Editing a minibinder against an RNA polymerase sigma subunit

The target was an RNA polymerase sigma subunit from Myxococcota, possibly a single domain of the full protein. Its site was a helical surface where aromatic side chains lay among arginines and acidic residues.

Target sequence: MAIIADGVNEEQVRRADFRALFRSHFRFVCVTLRRLGVRDSDVEDVAQEVFVSVHRKLDSYDATRPLELWLFGFCLRTASTYRRLARHTRLVHEETDVEIAHSEPLADDQIAAEQNRRMVLAALDAIDNDRRAVFVMHDLNEFPASQIAEMLALPVNTVYSRLRLAREEFRKAVFRIRAAQGSR

Starting minibinder, 69 residues: MELSPEERAELKQMLRATIRYAKRRGMPPAIMKALEEFRRYVFGGEPLDEEAREEAEEVMDRVLEEAAR

Predicted structure:
């Protein structure tokens, strides 16, 4: 029946798809941005910029490819811009990074998990940005190296080389952080 | 049907982030008015169900759509 077949509006379907994506992946984008060096206080604003870019490019998404890897590409580019701009404004935000005015109290096991999360994030900050991106994609998000290589337009051997160096830098950073904690 | 505590927390986080973004971008007054009405509703302590979530998400989508132009 032509009347029934004509009931689908491509723009309305695309908007519903975007809303579902925004709802289901807002937290994933926030976590990813923190791992890529976006401060906790900025992560939600930067995530909105990511989803604006996603909205613009939704029609280009190839559904045969992992959605989270596609989203990671937006996170990577947006975080790179953020880090460049934040370098120029770092002094302005230095005092406000300490204030967590509306955080709820944490249970003891949640305190330990939060300390571990902060340690991991601090260790990631010690890794070169290109190596950090590969480390986060492969070791934290478990994307296959072949897919990372395709997304970054790199030879797979370059992906493995960056990963090896990032793991070394991560271990050294963790060691330094734990040594500083133990000396106190 | 009421949203779970986790779903409510997610909705609040997303709405808060969208409102802050909309203020920074300077969204049209009609969009800002709708956001403020949903802010009061969502954070006002009323029970939240899936219909309320869908309505809030529609307003948030309008912000992102406007920003994407």
């Amino acid at each position: 029946m032509a009347i029934i077949a004509d009931g689908v509006n491509e723009e309305q379907v695309r908007r519903a798809d975007f809303r579902a994506l925004f709802r289901s992946h807002f937290r994933f984008v926030c976590v990813t941005l923190r791992r890529l060096g976006v401060r906790d206080s900025d992560v939600e604003d930067v995530a909105q910029e990511v989803f604006v870019s996603v909205h613009r490019k939704l029609d280009s998404y190839d559904a045969t490819r992992p959605l989270e890897l596609w989203l990671f590409g937006f996170c990577l580019r947006t975080a790179s811009t953020y880090r460049r701009l934040a370098r120029h404004t770092r002094l302005v935000h230095e005092e406000t990074d300490v204030e967590i005015a509306h955080s709820e109290p944490l249970a003891d096991d949640q305190i330990a998990a939060e300390q571990n999360r902060r340690m991991v994030l601090a260790a990631l900050d010690a890794i070169d940005n290109d190596r950090r991106a590969v480390f986060v994609m492969h070791d934290l998000n478990e994307f296959p190296a072949s897919q990372i290589a395709e997304m970054l337009a790199l030879p797979v051997n370059t992906v493995y080389s960056r990963l090896r160096l990032a793991r070394e830098e991560f271990r050294k950073a963790v060691f330094r952080i734990r040594a500083a904690q133990g000396s106190r | 049907m009421e949203l779970s505590p986790e779903e409510r927390a997610e909705l609040k986080q997303m709405l808060r982030a969208t409102i802050r973004y909309a203020k920074r971008r300077g969204m049209p007054p009609a969009i800002m008015k709708a956001l403020e009405e949903f802010r009061r509703y969502v954070f006002g302590g009323e029970p939240l169900d899936e219909e309320a979530r869908e309505e809030a998400e529609e307003v948030m989508d309008r912000v992102l759509e406007e920003a994407a132009r």

Every structure and binding outcome here was computed, and none was measured.

In the starting model, binder helix 1 placed M14 against target F22, R23 and F26, and continued along target E44, D45, Q48, E49 and V52. Binder helix 3 laid M60 and L64 on the patch formed by target F18 and F22, and also reached target R19, R23, H55 and R56. Each design was made from the best one so far, called the template, and compared with it. The starting minibinder was the first template.

The M14N design's affinity for the target was estimated to be far lower than the template's. The methionine in helix 1 had rested against target F22, R23 and F26, and with asparagine no reliable binding pose emerged. A short, polar side chain probably covered the two rings less well, a loss that this particular template seemed unable to absorb. M14 stayed.

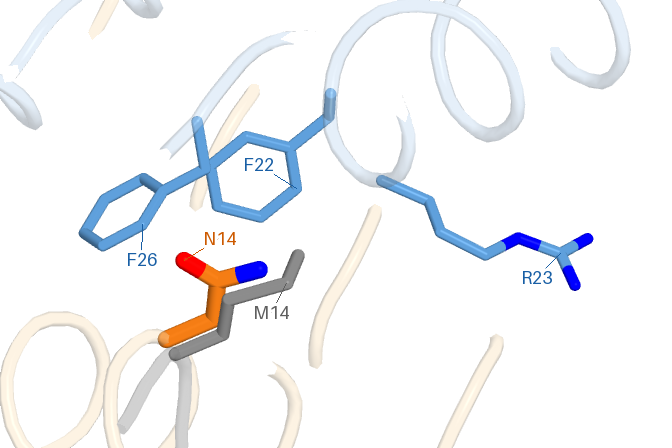
Binder edit M14N laid onto the template's pose, with the old side chain gray, the new one orange, and target F22, R23 and F26 blue. Only one of the repeated predictions is pictured each time, with dashes for its possible hydrogen bonds; some don't hold up in repeat predictions, and the text doesn't count them.

The model estimated that T18S and R24K, both in helix 1, together diminished binding greatly. Binder T18 had hydrogen-bonded to target Q48, and R24 had formed a salt bridge with target E49. Although the edits preserved a hydroxyl and a positive charge, the design could not be placed with confidence. The pair alone did not show which edit was responsible, and neither was kept.

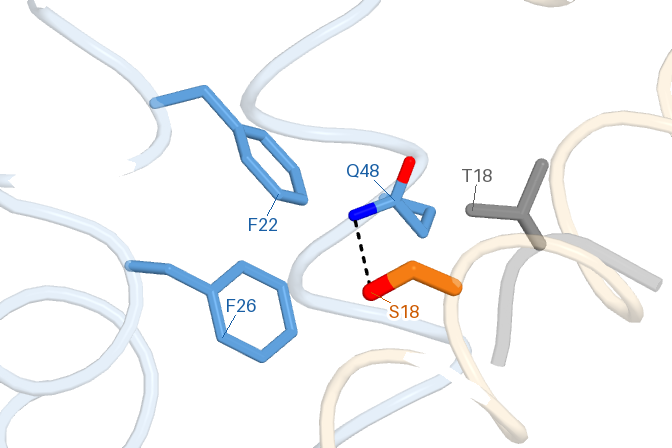
Binder edit T18S with target F22, F26 and Q48.

With T18S alone, the binder was expected to underperform the template by a wide margin. Again there was no dependable pose, so this edit was sufficient without R24K. Serine could in principle still bond to target Q48, which suggested that threonine's methyl group mattered, perhaps by filling space or orienting the hydroxyl. T18 was retained.

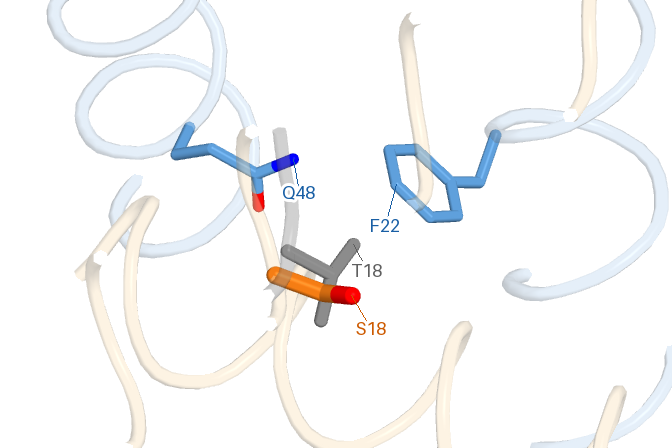
Binder edit T18S laid onto the template's pose, beside target F22 and Q48.

E10N was predicted to be favorable for binding. The glutamate in helix 1 had leaned on target R27, whereas the asparagine hydrogen-bonded to the backbone of target R23, a partner that may have suited the shorter amide. In helix 3, binder E58 gained contact with target R19 and D61 formed a salt bridge to it, while E50 lost its bridge to target R23. This design became the template.

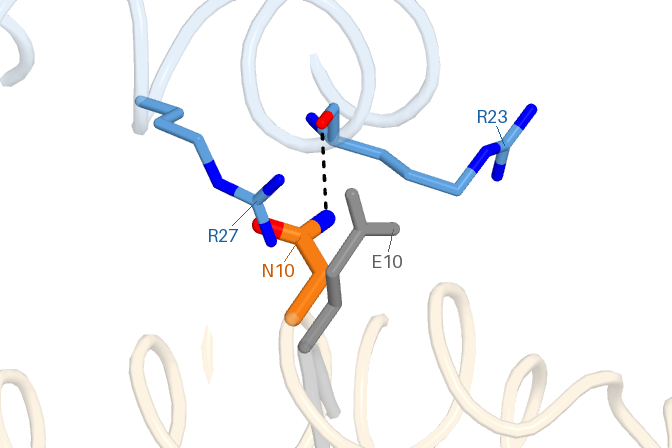
Binder edit E10N with target R23 and R27.

As a result of Y21F, predicted affinity toward the target rose. The tyrosine in helix 1 had lain against target Q48, E49 and V52. Phenylalanine stayed on Q48 and V52, and target E49 gained a salt bridge with binder R25. Removing the hydroxyl may have freed the glutamate for that pairing while preserving the ring's packing. Y21F was carried forward with E10N.

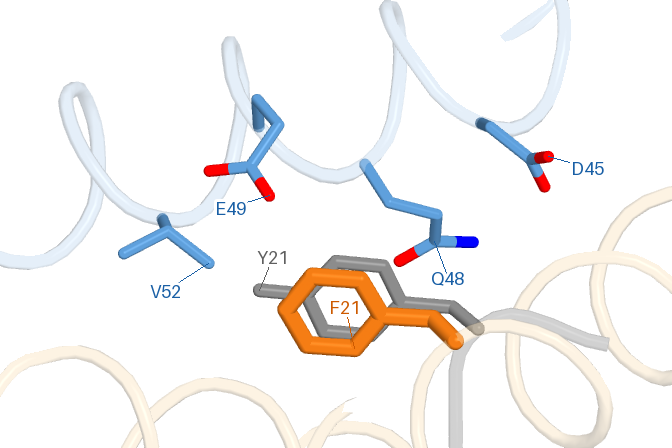
Binder edit Y21F with target D45, Q48, E49 and V52.

The affinity of the design with E57I and M60K was estimated to be far below the template's. In helix 3, E57 had formed a salt bridge with target R23, and M60 had covered target F22. No trustworthy pose remained. Removing an acid and putting a positive charge near an aromatic patch flanked by arginines were both plausible causes, but they could not be separated. Both edits were dropped.

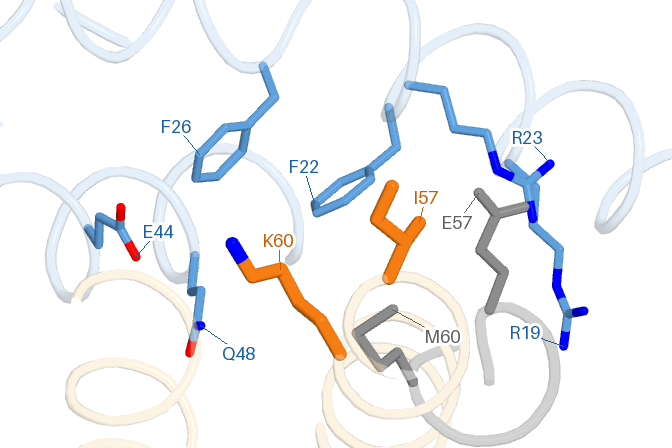
Binder edits E57I and M60K with target R19, F22, R23, F26, E44 and Q48.

By the model's estimate, E65Y left binding about the same. In the template, this helix 3 glutamate had a salt bridge to target R15 and touched target H55. Tyrosine lay against both, so the ring's contact may have offset the lost charge pair. The template kept E65.

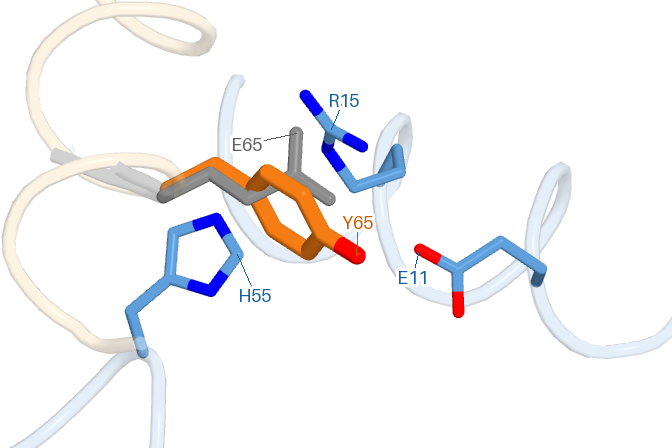
Binder edit E65Y with target E11, R15 and H55.

With Q13F and A17S included, the binder was expected to outbind the template. In helix 1, Q13 had touched target F26 and hydrogen-bonded to target R27 and E44; phenylalanine packed against all of them. A17 had touched target F26, E44 and Q48; serine gave up Q48 and added a hydrogen bond to E44. Binder N10 also gained a hydrogen bond to target R27 and F21 reached target E49, while R20 stopped packing against target D45. The broader ring, the new hydroxyl or both could have accounted for the gain. Both edits entered the template.

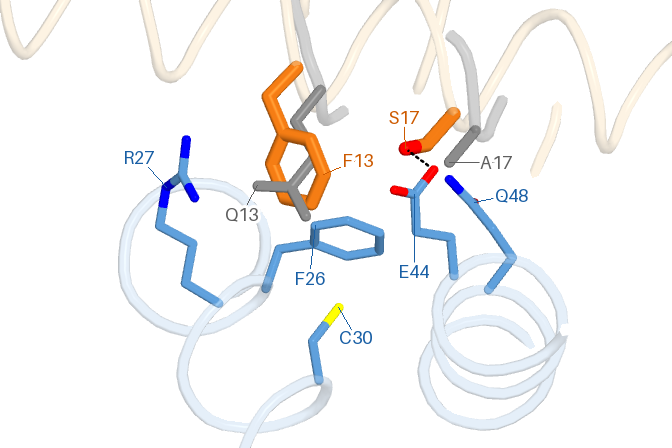
Binder edits Q13F and A17S with target F26, R27, C30, E44 and Q48.

F13L was computed to be neutral for binding. Leucine held the contacts with target F26 and R27 and lost the one with target E44. A sizeable nonpolar side chain therefore appeared sufficient here, even without an aromatic ring. F13 remained in the template.

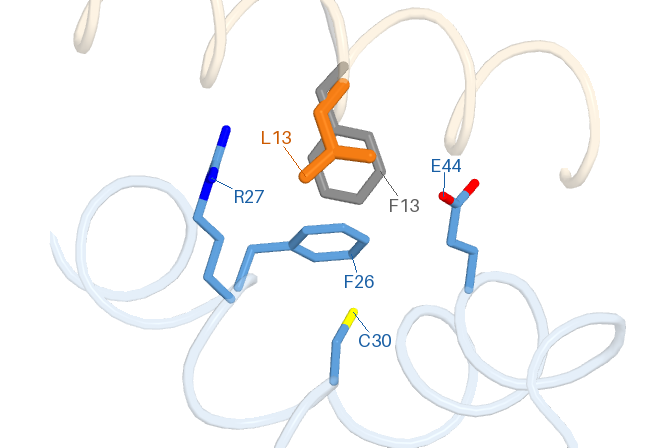
Binder edit F13L with target F26, R27, C30 and E44.

As a result of S17Y and R20N, much of the modelled affinity was lost. Binder S17 had fitted against target F26 and bonded to target E44, while R20 had formed salt bridges with target E44 and D45. The prediction did not settle on a pose. Tyrosine may have been too bulky for the space, and asparagine could not supply the positive charge, but neither edit was tested alone. The template was unchanged.

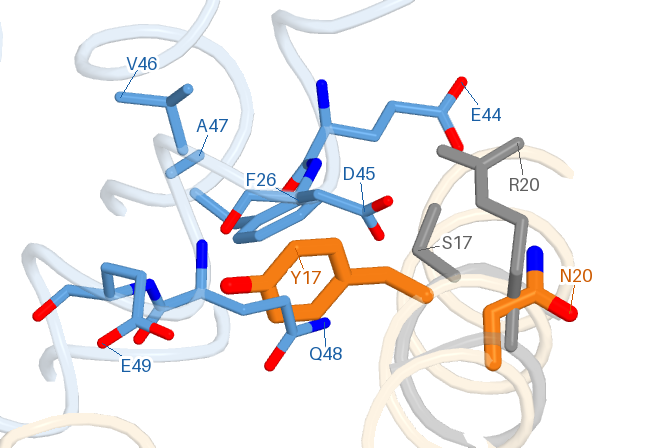
Binder edits S17Y and R20N laid onto the template's pose, near target F26, E44, D45, Q48 and E49.

The F13N design's affinity was estimated to be lower than the template's. Where phenylalanine had covered target F26, R27 and E44, asparagine made no lasting contact. Binder N10 also lost its hydrogen bonds to target R23 and R27, and S17 came off target F26. Taken with the leucine result, this suggested that nonpolar bulk at position 13 helped seat its neighbors. The edit was discarded.

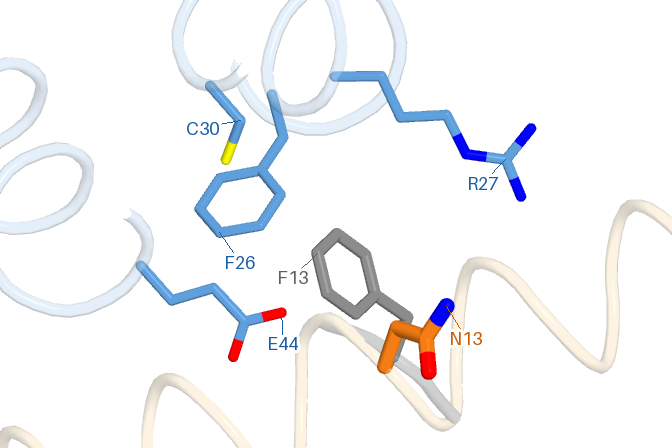
Binder edit F13N with target F26, R27, C30 and E44.

The model estimated that M14Q did not appreciably change binding. Like methionine, glutamine lay against target F22 and F26, and it added hydrogen bonds to the backbone of target F22 and R23. Its similar length probably preserved the packing, while those bonds may have paid for burying an amide. The template retained M14.

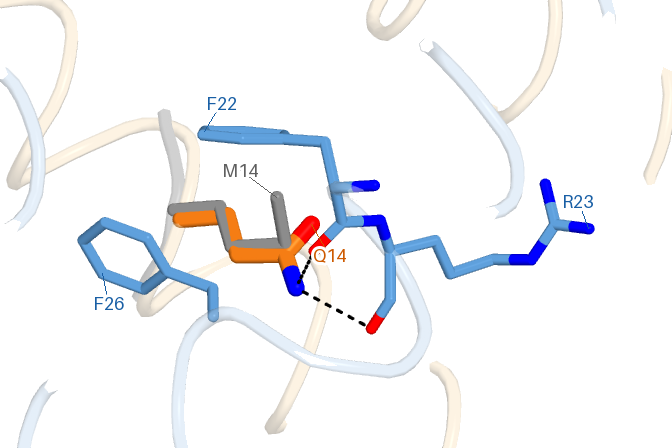
Binder edit M14Q with target F22, R23 and F26.

With E57Y in helix 3, the binder was expected to track the template closely. Tyrosine gave up the salt bridge to target R23 but still rested on that residue and reached target F22. Binder N10 and M14 lost their contacts with target R23. The salt bridge thus seemed dispensable, at least when new packing replaced it. E57Y was not adopted.

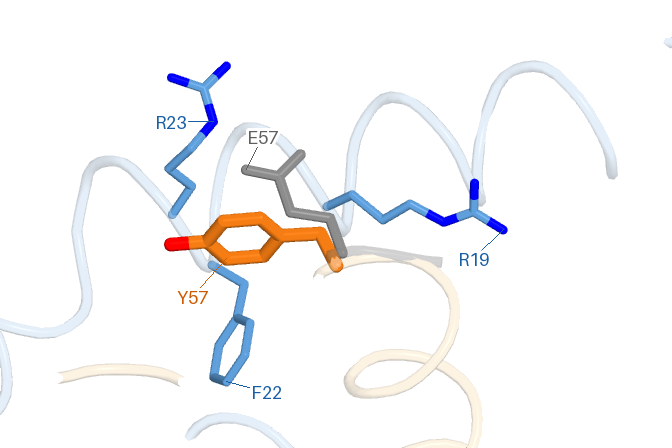
Binder edit E57Y with target R19, F22 and R23.

The combination of R24M and L64G was predicted to be strongly unfavorable for binding. In this template, R24 in helix 1 paired with target D45, and L64 in helix 3 sat on target F18 and F22. The edited binder had no convincing placement. Methionine removed the charge, while glycine removed a nonpolar side chain and may have loosened the helix. Either could have caused the drop, and neither was kept.

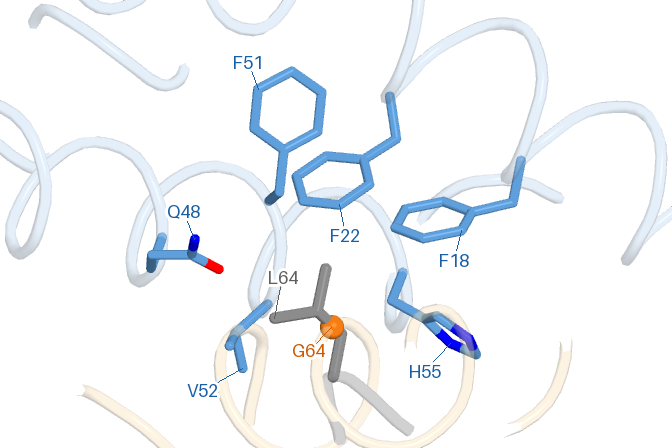
Binder edit L64G laid onto the template's pose, with target F18, F22, Q48, F51, V52 and H55.

After E58I and E65D, both in helix 3, computed affinity was essentially neither gained nor lost. Isoleucine touched target R19 as E58 had, and aspartate preserved the salt bridge to target R15 and the contact with target H55. Each new side chain apparently did the job of the old one. The template stood.

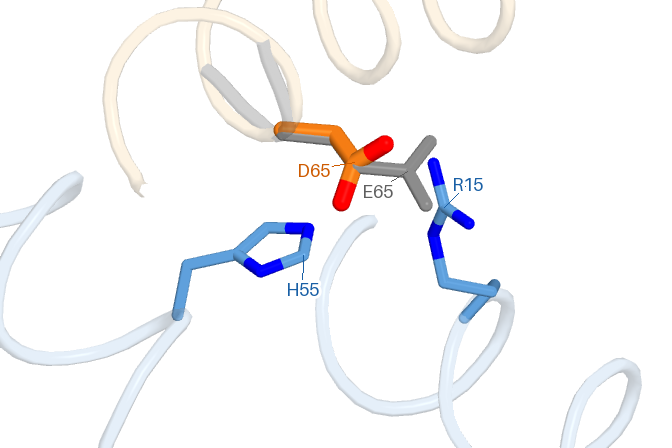
Binder edit E65D with target R15 and H55.

The affinity of the design with M14N and D61Q was estimated to be close to the template's. Binder N14 touched target F22 and F26 but no longer R23. In helix 3, D61 had formed salt bridges with target R15 and R19 and a hydrogen bond with target H55. Glutamine instead hydrogen-bonded to R19 and the backbone of R15, and packed against both and target F18. Binder E58 left target R19 for a salt bridge with R15, N10 lost its bond to target R27, and M60 came off target F22.

M14N alone had been very costly in the prediction for the starting binder. Either D61Q or the edits adopted since then may have compensated, and the contacts did not settle which. Neither edit was carried forward.

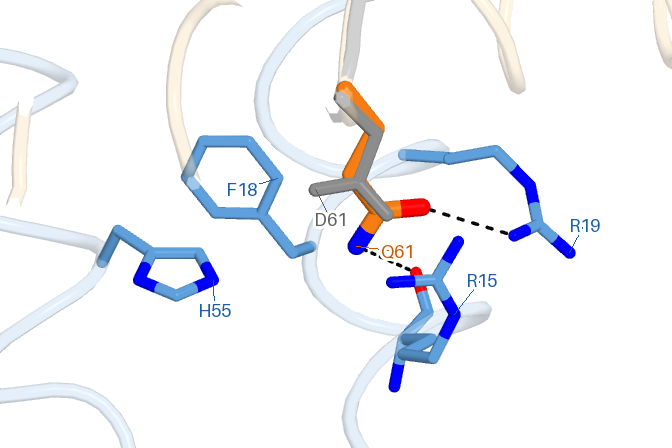
Binder edit D61Q with target R15, F18, R19 and H55.

The model estimated that F21S and R24Y together diminished binding sharply. Binder F21 had spanned target Q48, E49 and V52, and R24 had paired with target D45 a helical turn further on. No reliable complex was obtained. Serine was probably too small to replace the ring, and tyrosine offered the aspartate no opposite charge, though each edit's share was unknown. Both were set aside.

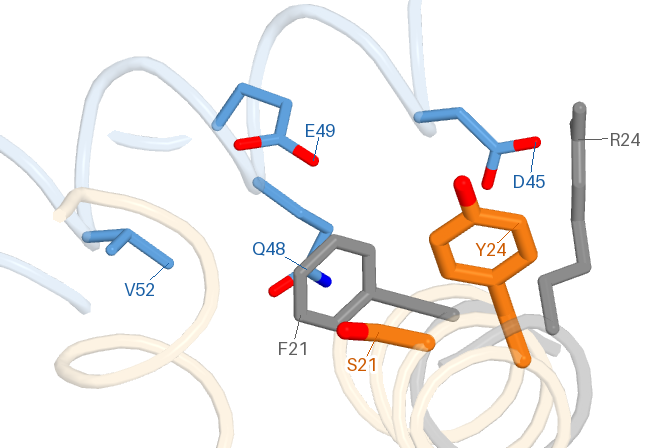
Binder edits F21S and R24Y laid onto the template's pose, with target D45, Q48, E49 and V52.

With R24S and R53K included, the binder was expected to fall far short of the template. Serine removed the charge that had paired with target D45. R53 in helix 3 had lain against target R23 despite their like charges, and lysine kept that charge. The pose was too uncertain to read new contacts. Losing R24 seemed the likelier cause, although it was not isolated. The template did not change.

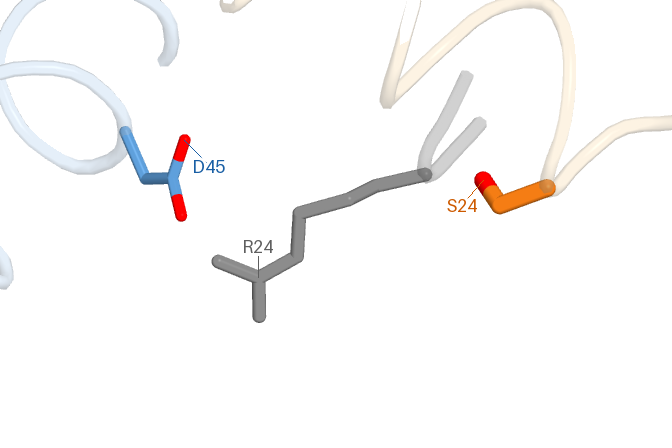
Binder edit R24S with target D45.

The best design overall carried E10N, Q13F, A17S and Y21F. It was predicted to bind far better than the starting minibinder, and its interface was modelled with confidence.

Final sequence: MELSPEERANLKFMLRSTIRFAKRRGMPPAIMKALEEFRRYVFGGEPLDEEAREEAEEVMDRVLEEAAR

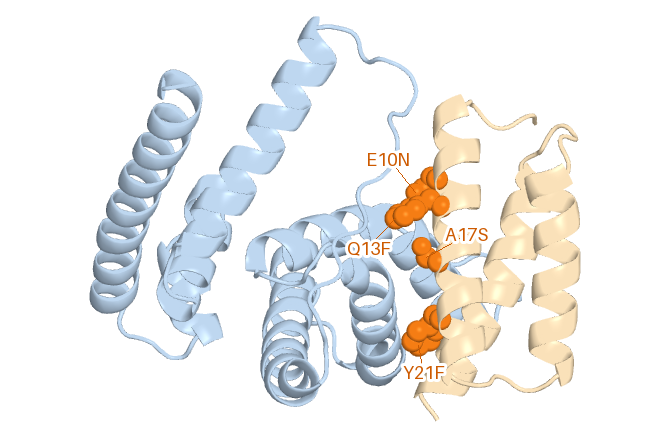
The whole final complex, with the target pale blue, the binder pale orange, and the side chains changed by E10N, Q13F, A17S and Y21F as orange spheres.

The predictions favored a binder that covered target F18, F22 and F26 with nonpolar side chains and matched the charges around them. On helix 1, that meant phenylalanine or leucine at position 13, methionine or the similarly long glutamine at 14, and phenylalanine at 21 against target Q48 and V52. Short polar side chains supplied hydrogen bonds: N10 to target R23 and R27, S17 to target E44, and T18 to target Q48. Binder R20, R24 and R25 met the acidic stretch of target E44, D45 and E49. On helix 3, M60 and L64 covered the aromatic patch, while the acids at 57, 58, 61 and 65 faced target arginines and tolerated certain replacements that preserved contact.

The predictions argued most directly against serine at binder position 18, asparagine at 13 and, in the starting binder, asparagine at 14. They also disfavored designs with bulk at 17, a neutral residue at 20, lysine at 60, a very small residue at 21 or 64, or any tested replacement of R24, although each of those warnings came from paired edits.